# Reshaping a nanobody against human TLR5

The nanobody covers a surface of human Toll-like receptor 5 (TLR5) built mostly from helices and loops, where charged side chains lie beside aromatic and aliphatic ones.

Target sequence: YKYDAYLCFSSKDFTWVQNALLKHLDTQYSDQNRFNLCFEERDFVPGENRIANIQDAIWNSRKIVCLVSRHFLRDGWCLEAFSYAQGRCLSDLNSALIMVVVGSLSQYQLMKHQSIRGFVQKQQYLRWPEDLQDVGWFLHKLSQQI

Starting nanobody: EVQLVESGGGLVQPGGSLRLSCAASGFTFSDYAMGWFRQAPGQEREFVALISWSGGSTDYSDSAKGRFTISRDNAKNTVYLQMNSLKPEDTGVYFCAAVTYIYDSSGTYDYWGQGTQVTVSS

A model of the two together, with the target as the first chain:
């Protein structure tokens, strides 16, 4: 694989993704970080079809991390990417799709979205912590799943 | 449009108390963590307190611990800072701020208020 993980997120969440995840996980942000990550704002080819870029990122990455926020759930491209990544996971022996819930989204609110409903019903997701003191523990847990 | 409006500042003697309020509008308040920052003349803006979107988790700067209490009322879209045992070094403009997801106390916040002046002097 070209990448350890593709981070799929709404562009409205990019500042948070950069400061909370990329600075701590991505080798291009620090040589002390562990993972070669892919994300749209840096790694997509300008002028290419957006669907083609998403599909290439999913197939060239060992893991797919979907950062499911309210912005993610309102973005048709993010939901399409989730559905496409699920199709890849069904063809693999191991799950490649890691779902991370971000923000004040209840299980009831998540269940309204057909694209993610299977993961939500099985409790197959991590939740970004509400407590600042748990962020380090969460990053460690996420790193173990990547 | 998003607005954060602070109130409750004023002049107080050392050892006194003030309660700051920040009224929020233009966004779903219960989706946001809320923070208080302060800026003294000639100084950089500094972190004071942070409260999670549910109110279940709080964090404080070293100078605020034990003297200040952050709280929120999601039914009223309001965050509060109760400041007790005030000192002259607490003087400054106090700002409330909002962020959707917490990652550190000094991080980038999505929205900022205009601030309310707190002056602690004899």

Every structure here is modelled, and every outcome reflects a computed assessment of the interface rather than a measurement. Numbering runs sequentially along each chain, without an antibody scheme.

Initially, the binder's CDR1 loop meets target R70 and S104, CDR2 lies around target E130 to L132, and CDR3 reaches helical target residues including D13, W16 and N19. Each candidate is made from the best design so far and compared with it.

## T100E and Y101W

What do an acid and a larger ring do in CDR3?

Result: The candidate comes out about level in the prediction, and neither replacement stays. Binder E100 gains a hydrogen bond to target H71, while W101 loses tyrosine's contacts with target D13 and G103. Gain and loss may cancel.

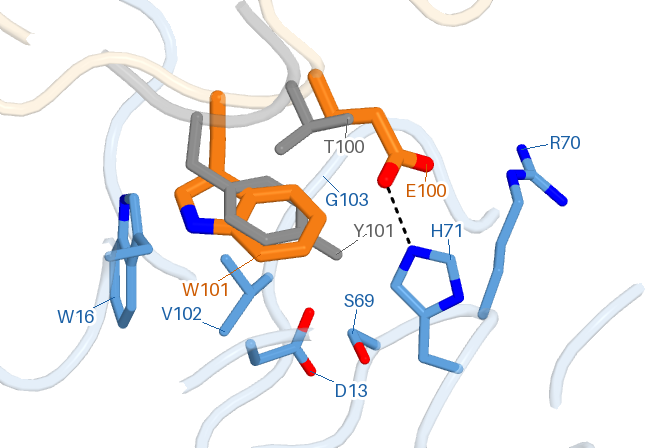
T100E and Y101W near target D13, W16 and H71, with old side chains gray, new ones orange and target residues blue. The close-ups each come from a single predicted structure, whose polar contacts are dashed; some don't hold up in repeat predictions, and the text doesn't count them.

## D59I

Does a hydrophobic replacement in CDR2 help?

Result: The prediction hardly moves, so D59 stays. Isoleucine rests against target L132, which aspartate only grazes, but alongside other gains, binder Y101 loses its hydrogen bond to target D13.

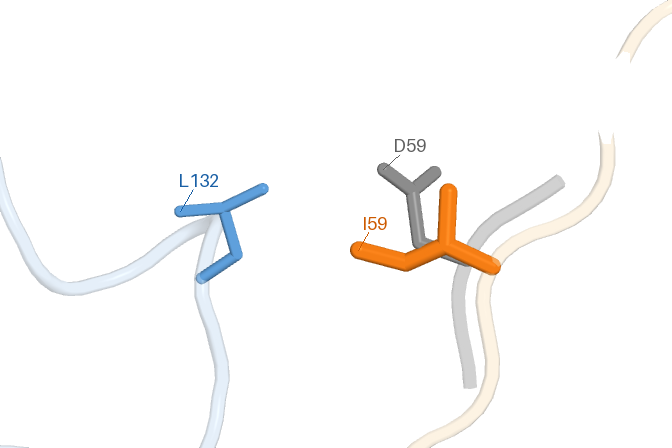
D59I beside target L132.

## S57R and T100E

How does arginine in CDR2 combine with glutamate in CDR3?

Result: The pair comes out slightly ahead and is kept. Binder R57 forms a salt bridge with target D131, where serine simply packs. E100, unlike threonine, pairs with target R70 and hydrogen-bonds to H71, despite the like charge of target D13 nearby. Either replacement could contribute.

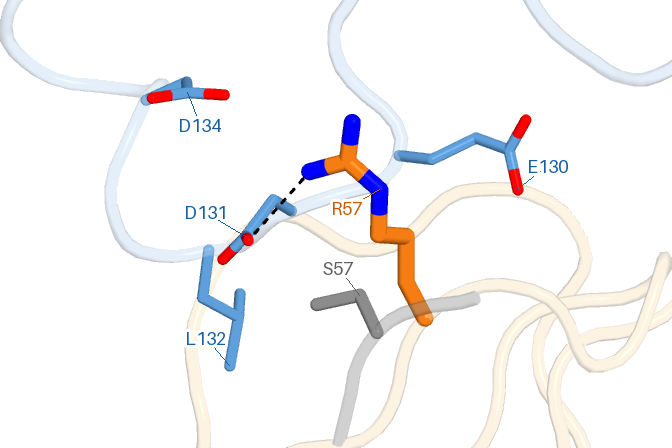
S57R near target E130 and D131.

## R57T

What follows when this arginine becomes a small, neutral threonine?

Result: Threonine comes out ahead and is carried forward. The salt bridge to target D131 gives way to packing, and binder S54 gains a backbone hydrogen bond to target E130. A shorter side chain may let CDR2 settle better.

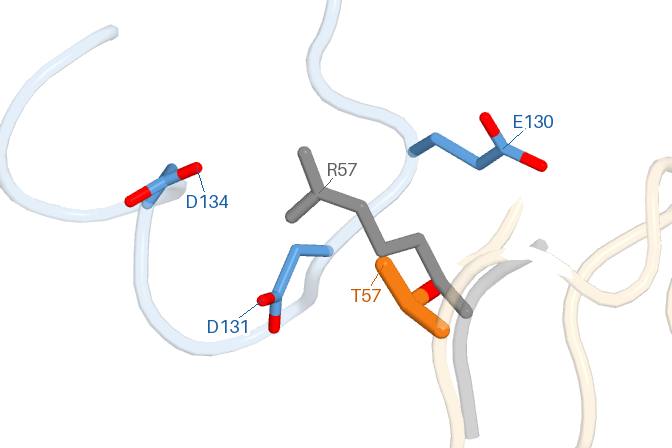
R57T near target E130 and D131.

## T57S and S105E

Do serine in CDR2 and another acid in CDR3 make a difference?

Result: The prediction is essentially a tie, and neither is retained. Binder position 57 still lies against target D131, and position 105 still only brushes target L132. Binder S54 loses its backbone bond without evident cost.

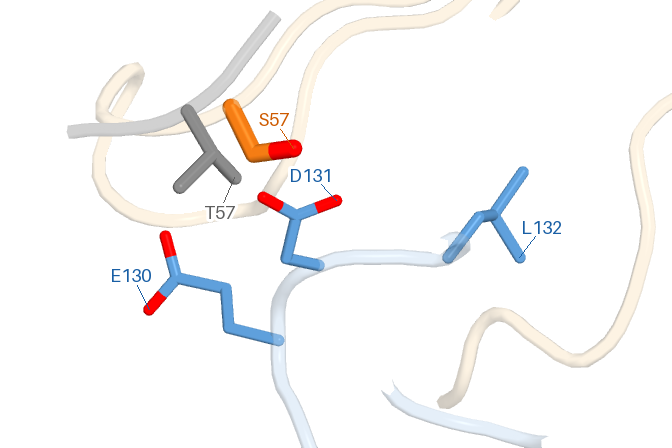
T57S near target E130, D131 and L132.

## W53R and T57S

How do arginine and serine fare in CDR2, facing the target's acids?

Result: They come out slightly behind and are dropped. Where tryptophan only packs, R53 adds a salt bridge to target E130 and a hydrogen bond to the backbone of target G103, while S57 bonds to target D131. Losses elsewhere may outweigh this: binder D31 stops packing against target R70, and E100 loses its bond to target H71.

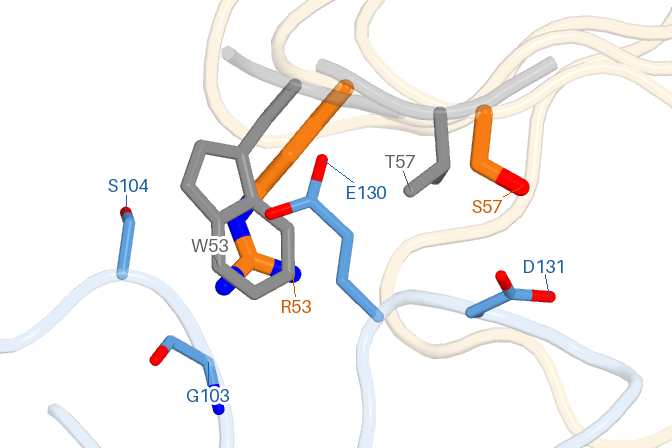
W53R and T57S with target G103, S104, E130 and D131.

## W53H and I102H

What happens with histidine at hydrophobic positions in CDR2 and CDR3?

Result: This candidate falls far behind and is discarded. Beforehand, W53 lies against target S104 and E130, while I102 touches target L132 and makes a backbone hydrogen bond to W128. The altered binder cannot be placed reliably, so lost packing is only a possible explanation.

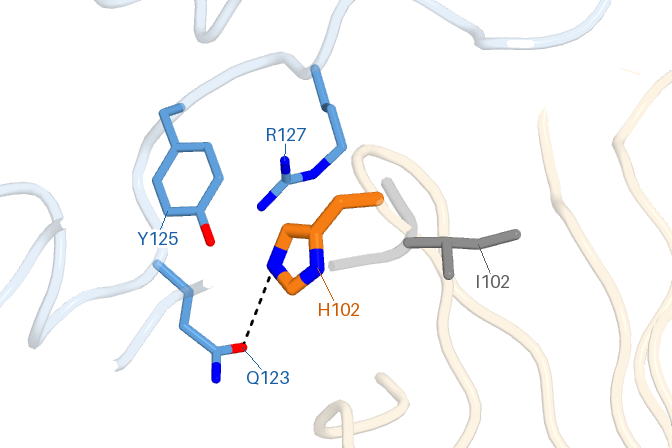
I102H near target Q123, Y125 and R127, with the old binder overlaid on the new pose.

## S30D and T57S

What if serine at 57 accompanies an acid in CDR1?

Result: The prediction puts the pair slightly ahead, and both are kept. The contacts do not explain why: binder position 30 still skims target S104, and 57 still meets target D131.

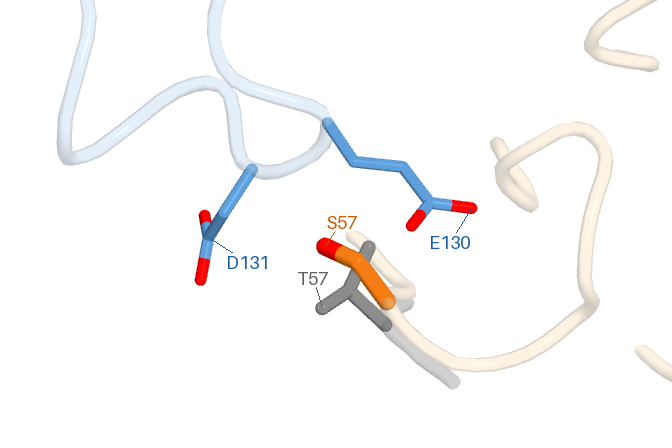
T57S beside target E130 and D131.

## D30S and G107E

How does restoring S30 combine with replacing a CDR3 glycine by glutamate?

Result: The candidate comes out slightly behind and is set aside. E107 forms a salt bridge with target K23, where glycine has no lasting contact. However, binder S54 and Y103 lose hydrogen bonds, and binder D59 approaches the like charge of target D131, possibly offsetting the gain.

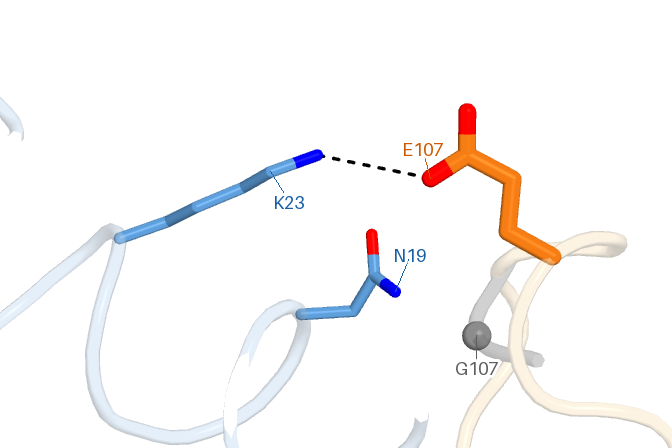
G107E near target N19 and K23, with the old binder overlaid on the new pose.

## D30S and Y109F

What if S30 returns while a CDR3 tyrosine loses its hydroxyl?

Result: Slightly behind in the prediction, this pair is not adopted. Binder position 109 has no consistent target partner with either ring, and 30 remains peripheral, so the contacts leave the decline unexplained.

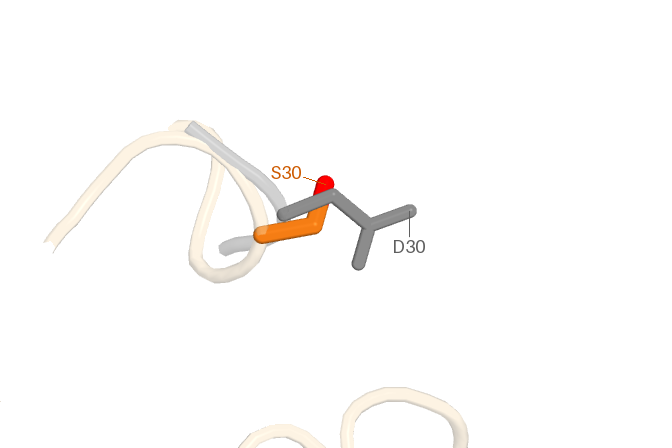
D30S, with no target residue close enough to draw.

## D30S and S54T

Does an extra methyl group in CDR2 matter alongside S30?

Result: The candidate finishes about level, leaving the best design so far unchanged. T54 preserves serine's hydrogen bonds to target E130 and adds packing, suggesting that either hydroxyl-bearing residue fits.

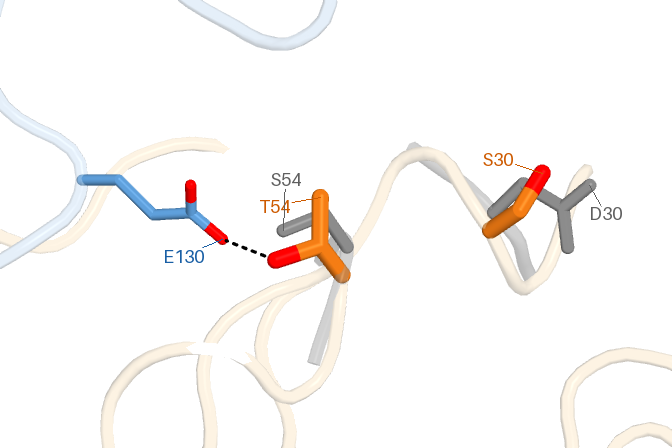
S54T and D30S, with target E130.

## D30S and T108Y

How does S30 fare with a new aromatic ring in CDR3?

Result: The pair comes out ahead, and both replacements are carried forward. Y108 lies against helical target T15, which threonine does not steadily reach in the preceding design, although binder Y103 loses its hydrogen bond to target N19. Since other D30S candidates do not improve, tyrosine's longer reach is the likelier cause, though it is not tested alone.

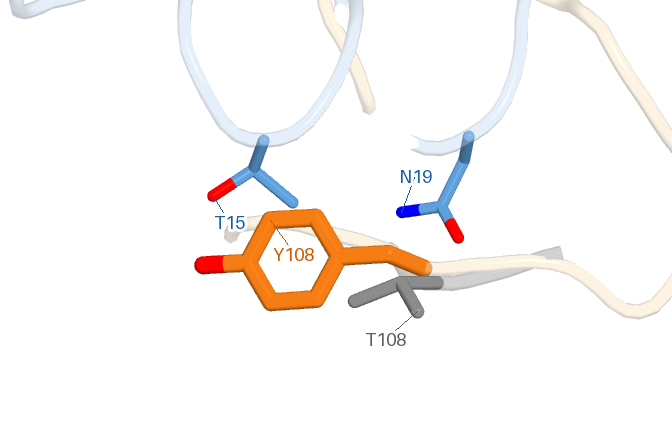
T108Y beside target T15 and N19.

## S105A

What does removing this CDR3 hydroxyl do?

Result: The prediction stays about even, and S105 remains. Both side chains merely graze target L132, so the hydroxyl appears to contribute little.

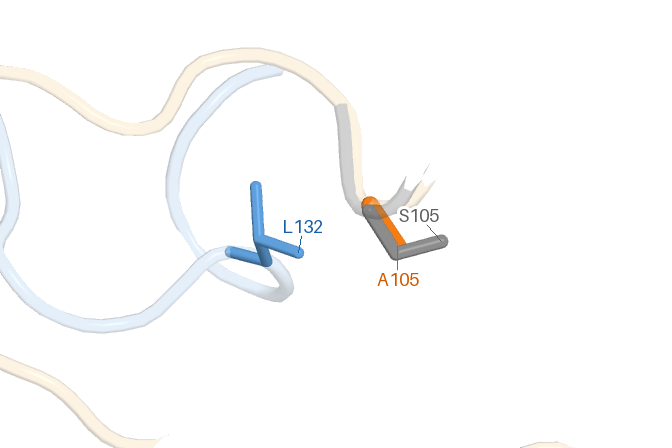
S105A near target L132.

## S57T, D59Y and Y108T

What if CDR2 gains threonine and tyrosine while position 108 reverts?

Result: The trio comes out behind and is rejected. Y59 now hydrogen-bonds to target D131 and the backbone of L132, but T57 lacks serine's bond to D131, and binder L50, E100 and Y101 lose packing. T108 still touches target T15. No single replacement can be blamed.

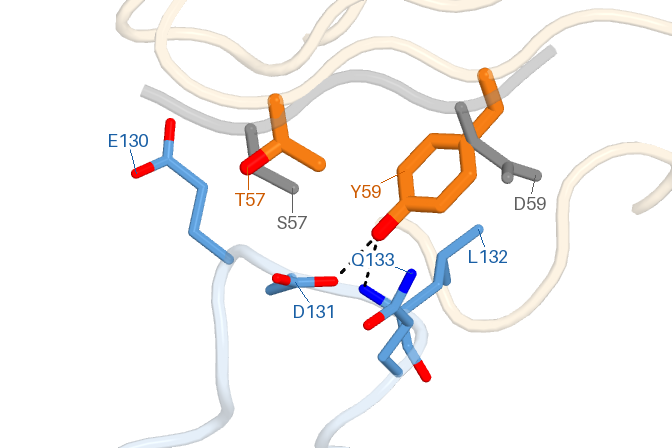
D59Y and S57T near target D131 and L132.

## D59L

Does leucine suit this CDR2 position?

Result: It comes out roughly level and is not kept. Like aspartate, leucine scarcely reaches target L132, so it probably buries little extra surface.

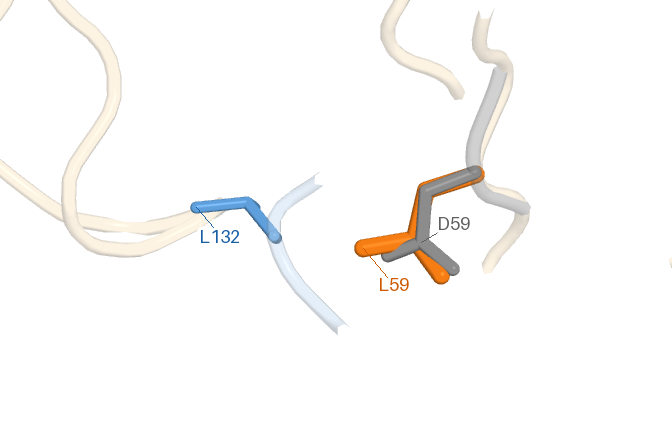
D59L near target L132.

## E100S and Y108T

What do small hydroxyl-bearing residues do at these CDR3 positions?

Result: The prediction places them far behind, and neither stays. S100 loses glutamate's salt bridge to target R70 and its contacts with H71, while T108 leaves target T15. Both losses plausibly matter.

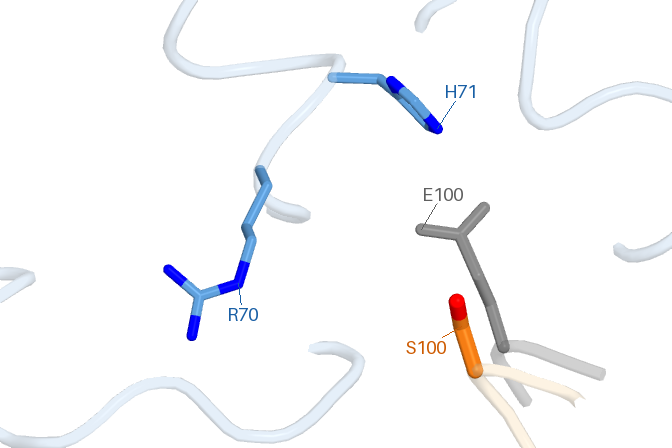
E100S near target R70 and H71.

## E100N and S105M

How do a neutral amide and a methionine fare in CDR3?

Result: This candidate comes out far behind and is dropped. M105 gains packing against target L132, but N100 loses target R70 and H71, and binder D31 and L50 also lose packing. Because position 105 tolerates other replacements, losing glutamate's charge and length is the likelier cause.

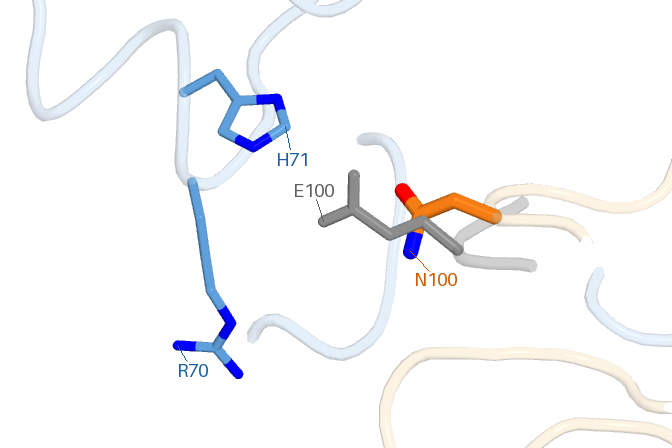
E100N near target R70 and H71.

## The final design: T100E and T108Y

The overall best comes from the D30S and T108Y candidate: EVQLVESGGGLVQPGGSLRLSCAASGFTFSDYAMGWFRQAPGQEREFVALISWSGGSTDYSDSAKGRFTISRDNAKNTVYLQMNSLKPEDTGVYFCAAVEYIYDSSGYYDYWGQGTQVTVSS

With positions 30 and 57 back to serine, only T100E and T108Y distinguish it from the start. It comes out far ahead of that design in the prediction, with a confidently modelled interface.

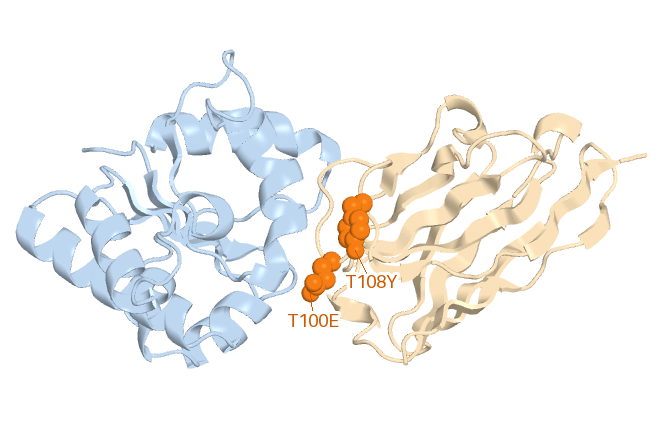
The final complex, with the target pale blue, the binder pale orange and the side chains from T100E and T108Y as orange spheres.

## What this target wants

The predictions favor glutamate at binder position 100, reaching target R70 and H71, and tyrosine at 108 against target T15, although both are tested only in combinations. Around them, binder D31 pairs with target R70, Y101 and Y103 cover the helical surface from target D13 to A20, and hydrophobic L50 and I102 meet target L132. Facing target E130 and D131, the favored designs keep W53 and small hydroxyl-bearing residues at 52, 54 and 57.

The predictions argue against short, neutral replacements for E100 and against paired histidines at 53 and 102. Changes at 59 and 105 show no benefit. An added salt bridge is not enough either: threonine comes out ahead of arginine at 57, and candidates with R53 or E107 slip slightly behind while losing contacts elsewhere.